Interviewer: A lone cysteine lies among the hydrophobic residues of a sheet in our target, a HAMP domain-containing histidine kinase from Bacteroidota.

The target sequence is: MQIQQITSTLFPPKNPTLHTIVNELIHDAAALAVHNRNFVINNIPADLRIEANGTIVTSVLSKLFNTVFRHTQNSGILISAKVYGMVVLVQVKSNGQISPALPEDLGHASQKARTTGGVVEVVHYENKEASVAYCFLNVAAVA

The starting minibinder is: MSKKKKKKKKEKIKLAEAFITVMIAYLKIEKKKKKSKKEKKKLKKLYKQMSRILKRFVKVLDED

Modelled complex:
Amino acid sequence: MQIQQITSTLFPPKNPTLHTIVNELIHDAAALAVHNRNFVINNIPADLRIEANGTIVTSVLSKLFNTVFRHTQNSGILISAKVYGMVVLVQVKSNGQISPALPEDLGHASQKARTTGGVVEVVHYENKEASVAYCFLNVAAVA
Amino acid sequence: MSKKKKKKKKEKIKLAEAFITVMIAYLKIEKKKKKSKKEKKKLKKLYKQMSRILKRFVKVLDED
């Protein structure tokens, strides 16, 4: 526990990049993706750091990714992000067989985002394409 | 830069600013432990505004 704190910390605790968070979440859900024959591509900019509450962002993304991976089969899944000042927009796009239950099952991710300062929405949904977005303010908590 | 591209860049900036404004108003109410019926209705309205902004934002991005 404390040895890592000593060796890394003449500075505030290091926040991981969003790319690192997403890689870890993809690895955590790898069995689900393999089971459904999905290929997942992390196209998040490598230098995007999370200044917001990283635990909350990770929790929303975990629910979002597990829902999309569970409801998508035989597809490529592309995860990307765009940044506009303090606004971060994460997109998850899939192009395979998509369960009709996907929009409803995103309710857990949407509820988590809503109570913690973000929005999750299905932006595009057709029988072989889906686009889900998560948008949040990338700022430290206000006092 | 073409007129169309310049117009889309300005729209992206406006959408991001609108999202920030509405989200801040949303969070001020959401943080309260007890909320009146009027405040709960306002939260739903603000969330719908954020959702509309997000959908337009993504649509503009996808058209690039």
């Amino acid at each position: 526990m404390q040895i890592q704190q000593i060796t890394s910390t003449l500075f505030p605790p290091k926040n991981p990049t969003l790319h690192t968070i997403v890689n870890e979440l993809i690895h955590d859900a790898a069995a689900l993706a393999v089971h459904n024959r999905n290929f997942v591509i992390n196209n998040i900019p490598a230098d995007l750091r999370i200044e917001a509450n990283g635990t909350i962002v990770t929790s929303v993304l975990s629910k979002l990714f597990n829902t999309v991976f569970r409801h998508t089969q035989n597809s490529g899944i592309l995860i990307s992000a765009k940044v506009y000042g303090m606004v971060v927009l994460v997109q998850v796009k899939s192009n395979g067989q998509i369960s009709p239950a996907l929009p409803e099952d995103l309710g857990h991710a949407s509820q988590k985002a809503r109570t913690t300062g973000g929005v999750v929405e299905v932006v595009h949904y057709e029988n072989k394409e889906a686009s889900v977005a998560y948008c949040f303010l990338n700022v430290a908590a206000v006092a | 830069m073409s007129k169309k591209k310049k117009k889309k860049k300005k729209e992206k900036i406006k959408l991001a600013e609108a999202f920030i404004t509405v989200m801040i108003a949303y969070l001020k109410i959401e943080k309260k432990k007890k909320k009146s019926k009027k405040e709960k209705k306002k939260l739903k309205k603000l969330y719908k505004q954020m959702s509309r902004i997000l959908k337009r934002f993504v649509k503009v991005l996808d058209e690039d």

How do they meet?

Designer: Two binder helices cover that cysteine, Cys135, and its neighbours Val87, Leu89, Val119 and Leu137. The first helix supplies Phe19, Ile20 and Met23, and the second Tyr47, Leu54, Phe57 and Val58. All structures and binding effects here are computed, not measured, and may be mistaken.

Interviewer: What happens when the binder changes glutamate 30 to aspartate and leucine 61 to isoleucine?

Designer: That mutant scores far below the start. The shorter Asp30 only grazes the target's Thr115, where glutamate rested. Ile61 still meets Lys82 and Tyr84, but binder Leu54 loses target Leu89. Looser packing may be responsible, though neither substitution is isolated.

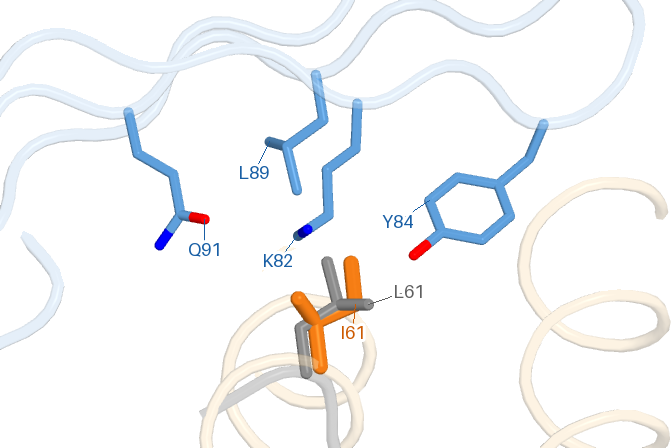
Leucine 61 to isoleucine near Lys82 and Tyr84, with the old side chain gray, the new one orange and target residues blue. Throughout, dashed lines are the polar contacts of just the one model drawn; the text goes by what most predictions agree on, which may be fewer bonds.

Interviewer: And alanine 16 to arginine with glutamate 30 to glutamine?

Designer: The modelled interaction gets much weaker. Arg16 reaches the target's Tyr84 and Val87, but binder Lys12 loses Tyr84, and Gln30 hardly reaches Thr115. Some second-helix packing goes too, so the bulky arginine may disturb the fit.

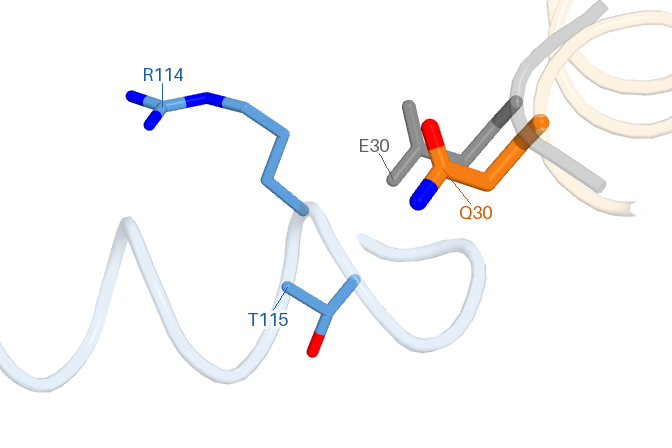
Glutamate 30 to glutamine, beside target Arg114 and Thr115.

Interviewer: What about glutamate 30 to aspartate with leucine 54 to isoleucine?

Designer: The pair is predicted to impair binding, so the start remains the working design. Leu54 spans the target's Leu89, Val119, Glu121, Ala133 and Cys135, while isoleucine keeps just Val119 and Cys135. Branching nearer the backbone probably costs it reach. Asp30 also has no lasting contact.

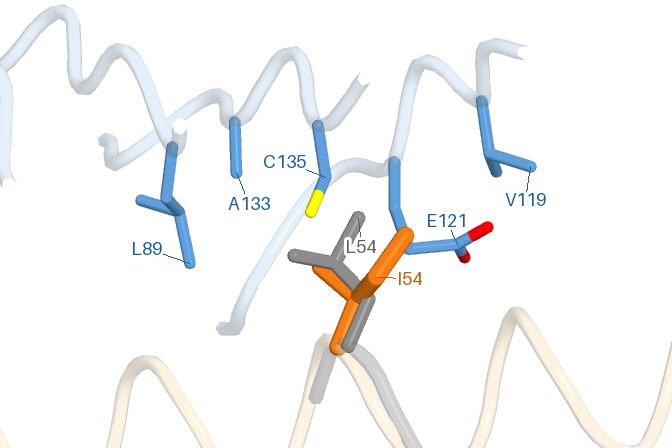
Leucine 54 to isoleucine, with target Val119, Ala133 and Cys135.

Interviewer: How about lysine 12 to glutamate and phenylalanine 19 to tryptophan?

Designer: This mutant scores above the start and becomes the working design. Glu12 adds a hydrogen bond to the target's Tyr84 while still lying against it. Trp19 keeps Val87, Val119 and Cys135 and trades Leu137 for Phe136. Its larger ring plausibly covers that hydrophobic patch better, but either substitution could supply the gain.

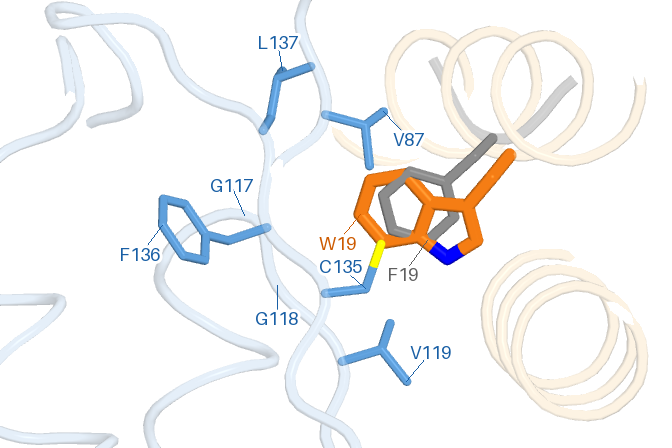
Phenylalanine 19 to tryptophan, among target Val87, Val119, Cys135 and Phe136.

Interviewer: What comes of isoleucine 20 to asparagine and leucine 54 to aspartate?

Designer: Predicted binding is far weaker, and the binder cannot be placed reliably. Ile20 had covered the target's Met86 and Val87, and Leu54 the patch around Cys135. Burying polar groups there is probably costly, especially a negative charge beside target Glu121.

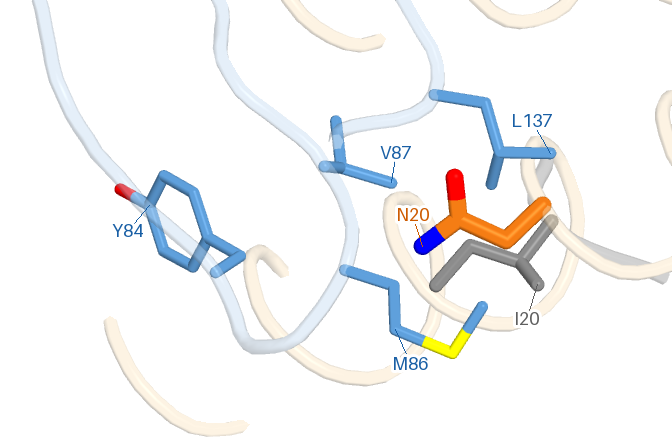
Isoleucine 20 to asparagine, laid onto the earlier pose near target Met86 and Val87.

Interviewer: And isoleucine 20 to glutamine with tyrosine 26 to leucine?

Designer: It scores about level, and the working design stays. Gln20 lies against the target's Val87 and Leu137, perhaps because its longer chain offers some nonpolar surface. Leu26 has no stable partner, but Tyr26 only brushes Arg114 in the working design, so there may be little to lose.

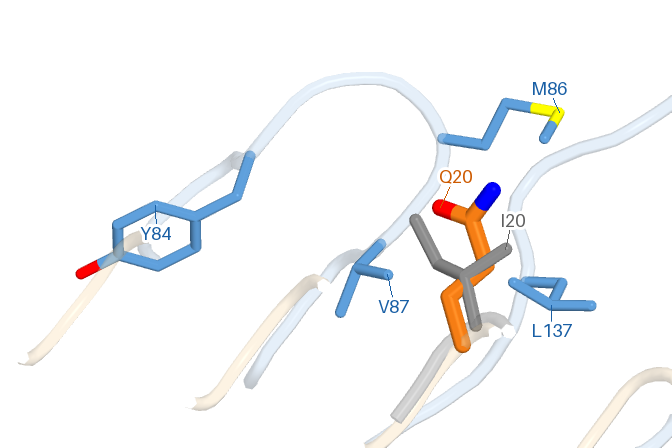
Isoleucine 20 to glutamine, with target Val87 and Leu137.

Interviewer: What do lysine 31 to arginine and aspartate 62 to phenylalanine do?

Designer: They weaken the modelled interaction. Arg31 gains a hydrogen bond to the backbone of target Ala143. Near the binder's end, however, Phe62 gives up aspartate's hydrogen bond to Gln91 and salt bridge with Lys93. A nonpolar ring can replace neither, which likely outweighs the gain.

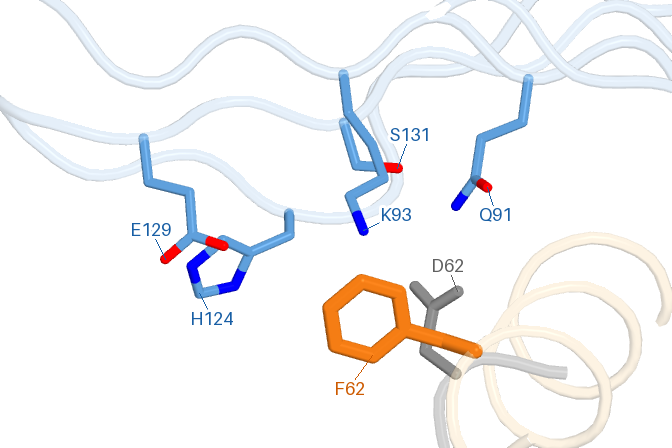
Aspartate 62 to phenylalanine, near target Gln91 and Lys93.

Interviewer: What about leucine 61 to valine and aspartate 62 to asparagine?

Designer: Together they are predicted to improve binding, and both join Glu12 and Trp19 in the working design. Val61 keeps leucine's contacts with the target's Lys82 and Leu89. Asn62 hydrogen-bonds to Gln91 and Lys93, so a neutral amide seems able to stand in for the charge. These similar contacts don't clearly explain the gain.

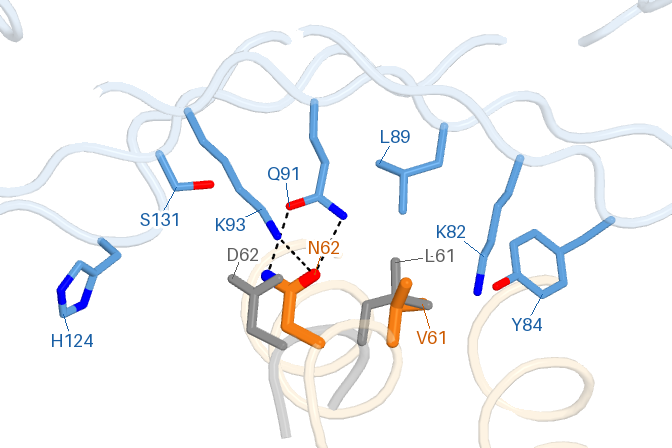
Leucine 61 to valine and aspartate 62 to asparagine, with target Lys82, Leu89, Gln91 and Lys93.

Interviewer: And methionine 23 to tryptophan with asparagine 62 to lysine?

Designer: That scores far below the working design, with no dependable binding arrangement. Flexible Met23 had fitted against the target's Gly117, Gly118 and Leu137, where a rigid indole may lack room. Lys62 would also bring positive charge toward target Lys93. Either could be the cause.

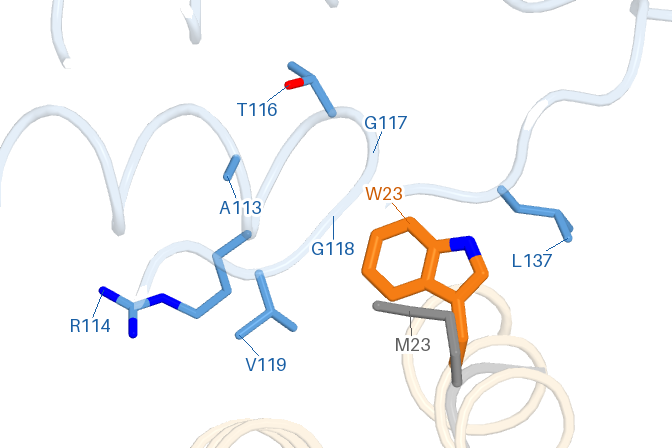
Methionine 23 to tryptophan, near target Gly117, Gly118 and Leu137.

Interviewer: Suppose we change lysine 45 to arginine and lysine 55 to arginine?

Designer: Predicted binding is essentially unchanged, so neither is kept. Position 45 makes no lasting contact either way. Arg55 settles against the target's Glu121 and Val123 and forms a salt bridge with the glutamate. Such bridges often add little when water competes for the charges, which may apply here.

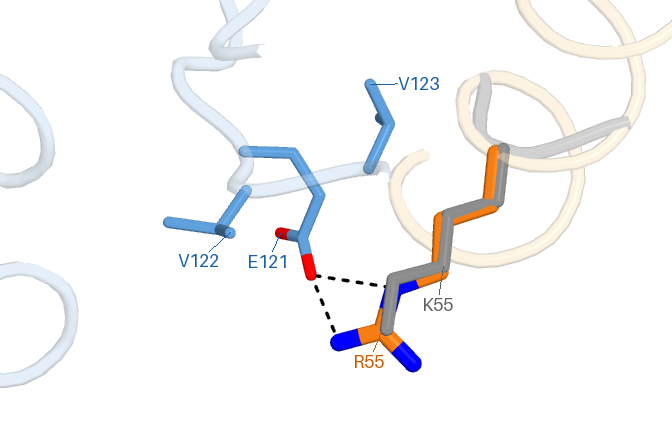
Lysine 55 to arginine, beside target Glu121 and Val123.

Interviewer: How do tyrosine 47 to tryptophan and valine 61 to glutamate fare?

Designer: The modelled interaction gets weaker. Trp47 still covers the target's Arg114 and Val119 but loses tyrosine's hydrogen bond to Ser110. Glu61 gains a salt bridge with Lys82 and a hydrogen bond to Gln91, yet puts a charged side chain against hydrophobic Leu89. That, or the missing hydroxyl, may be the cost.

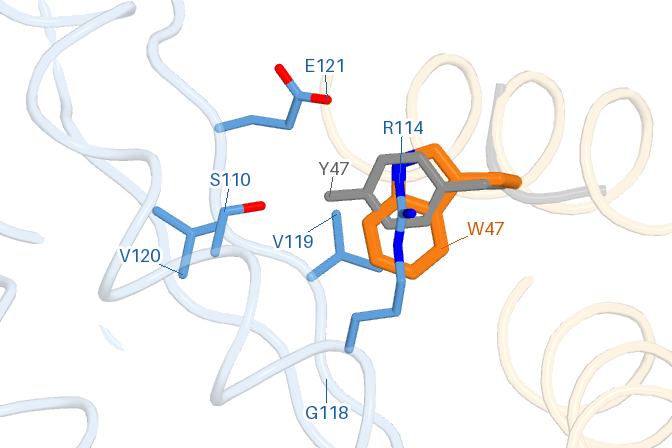
Tyrosine 47 to tryptophan, with target Ser110, Arg114 and Val119.

Interviewer: And leucine 27 to tyrosine with lysine 55 to tyrosine?

Designer: This mutant scores about the same and is not carried forward. Tyr27 adds the target's Thr116 to Gly117 and Val142, and Tyr55 rests on Val123. Binder Tyr47 switches its hydrogen bond from Ser110 to Glu121. Both substituted positions seem to accept a ring without a net benefit.

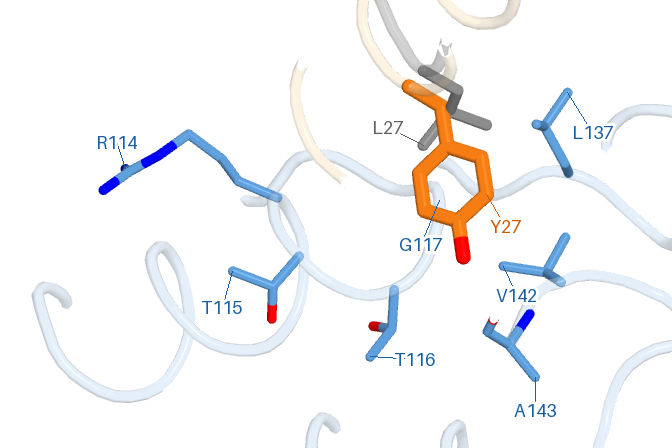
Leucine 27 to tyrosine, near target Thr116, Gly117 and Val142.

Interviewer: What of tryptophan 19 to tyrosine and leucine 54 to methionine?

Designer: They are predicted to impair binding. Tyr19 hydrogen-bonds to the target backbone at Gly117 and Cys135 but sheds tryptophan's packing against Val87, Gly118, Phe136 and Leu137. Met54 loses Glu121. The suggestion is that broad coverage of this central patch matters more than added hydrogen bonds.

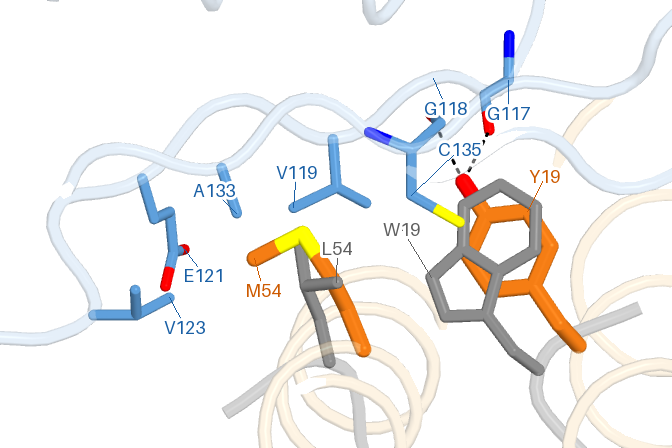
Tryptophan 19 to tyrosine and leucine 54 to methionine, with target Gly117, Val119 and Cys135.

Interviewer: What follows from glutamate 12 to lysine and valine 58 to arginine?

Designer: A much weaker modelled interaction, with no trustworthy placement. Glu12 had hydrogen-bonded to the target's Tyr84, and Val58 sat against Leu89 and Val123. Since the starting design docks with Lys12, I suspect the long, charged Arg58 in a space suited to valine.

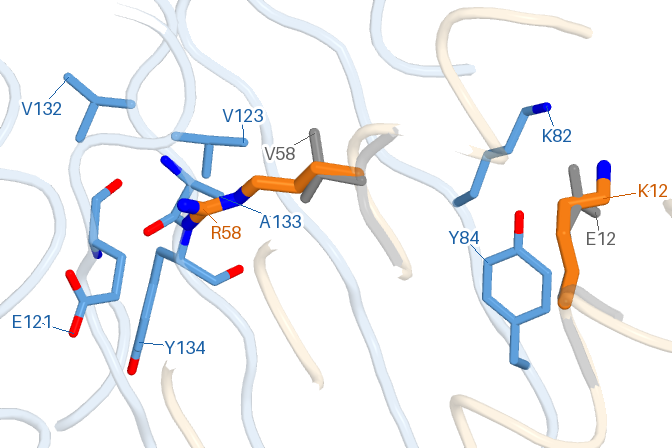
Valine 58 to arginine and glutamate 12 to lysine, laid onto the earlier pose near target Tyr84 and Val123.

Interviewer: And glutamate 12 to serine with tyrosine 47 to lysine?

Designer: It scores below the working design. Ser12 touches the target's Tyr84 without the hydrogen bond. Lys47 loses Ser110 and Val119 and places its positive charge close to target Arg114, so repulsion probably compounds the lost contacts.

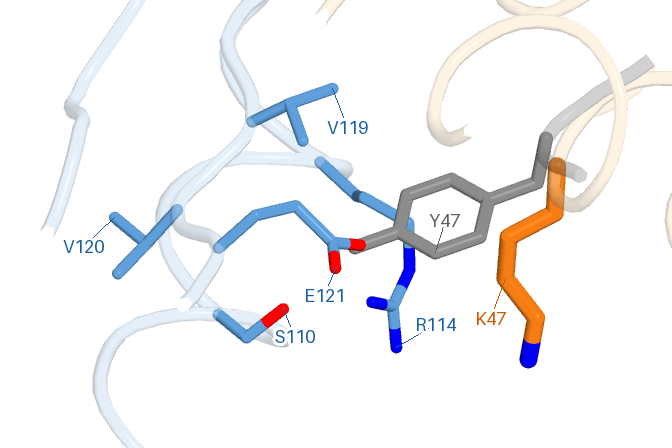
Tyrosine 47 to lysine, beside target Ser110, Arg114 and Val119.

Interviewer: How about leucine 54 to isoleucine and phenylalanine 57 to proline?

Designer: That is predicted to impair binding greatly, and the binder docks differently. Phe57 had rested on the target's Tyr84 and Leu89, whereas Pro57 holds nothing steadily. Ile54 leaves the Cys135 patch for Tyr84. Proline lacks the backbone hydrogen that helices rely on, so it may distort the second helix.

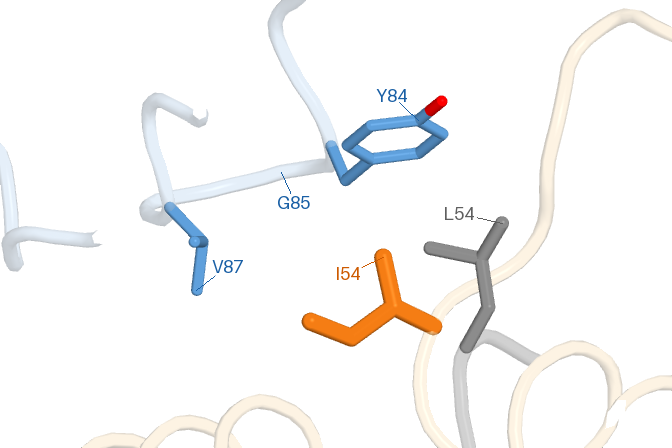
Leucine 54 to isoleucine, with the old binder laid onto the new pose near target Tyr84, Gly85 and Val87.

Interviewer: What about glutamate 12 to serine with tyrosine 26 to glutamine?

Designer: The mutant scores far below the working design. Ser12 again lacks the hydrogen bond to target Tyr84, and Gln26 exchanges packing against Arg114 for a bond to its backbone. The binder's Ala16 and Trp19 lose Tyr84 and Leu137, respectively. Small losses may accumulate along the first helix, though they don't fully explain so large a drop.

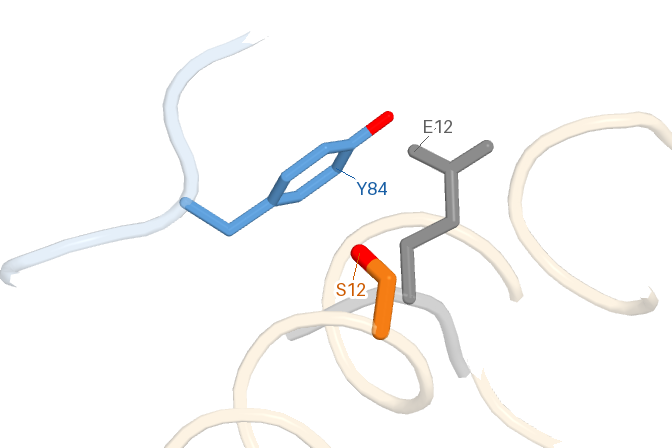
Glutamate 12 to serine, beside target Tyr84.

Interviewer: And glutamate 30 to asparagine with valine 61 to glutamate?

Designer: Predicted binding gets weaker. Asn30 only skims the target's Thr115, much as glutamate does in the working design. Glu61 again bonds with Lys82 and Gln91 while lying against Leu89. Both mutants carrying it lose ground, hinting that those bonds don't repay stripping water from its charge.

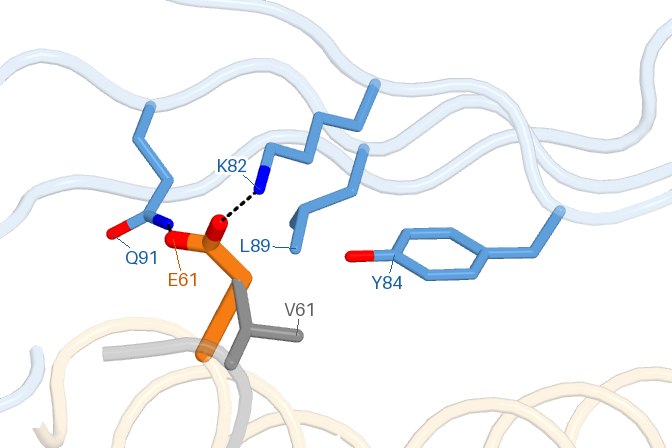
Valine 61 to glutamate, with target Lys82, Leu89 and Gln91.

Interviewer: Which design comes out best overall?

Designer: The one combining lysine 12 to glutamate, phenylalanine 19 to tryptophan, leucine 61 to valine and aspartate 62 to asparagine. It scores far above the start, and its interface is predicted with confidence.

Its sequence is: MSKKKKKKKKEEIKLAEAWITVMIAYLKIEKKKKKSKKEKKKLKKLYKQMSRILKRFVKVVNED

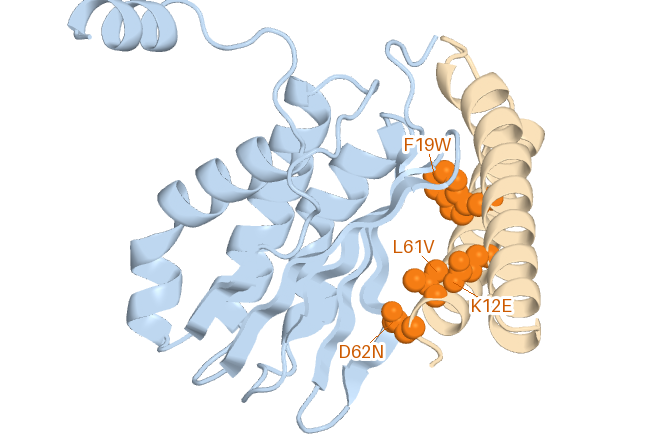
The whole final complex, with the target pale blue, the binder pale orange and side chains that differ from the start as orange spheres.

Interviewer: So what does this target want from a binder?

Designer: The predictions favor a hydrophobic centre, with a broad aromatic at binder position 19 and leucine at 54 over the target's Val119 and Cys135, flanked by the binder's Ile20, Met23, Phe57 and Val58. Around it, they favor hydrogen bonds from Glu12 to target Tyr84, Tyr47 to Ser110, and Asn62 to Gln91 and Lys93, with compact valine at 61. Glu30 seems worth keeping, since every mutant replacing it scores lower.

They disfavor charge at 54 or 58, extra bulk at 16 or 23, lysine facing the target's Arg114 or Lys93, and proline in the second helix. Added salt bridges bring no dependable gain. Because the substitutions come in pairs, each preference for a single position remains an inference.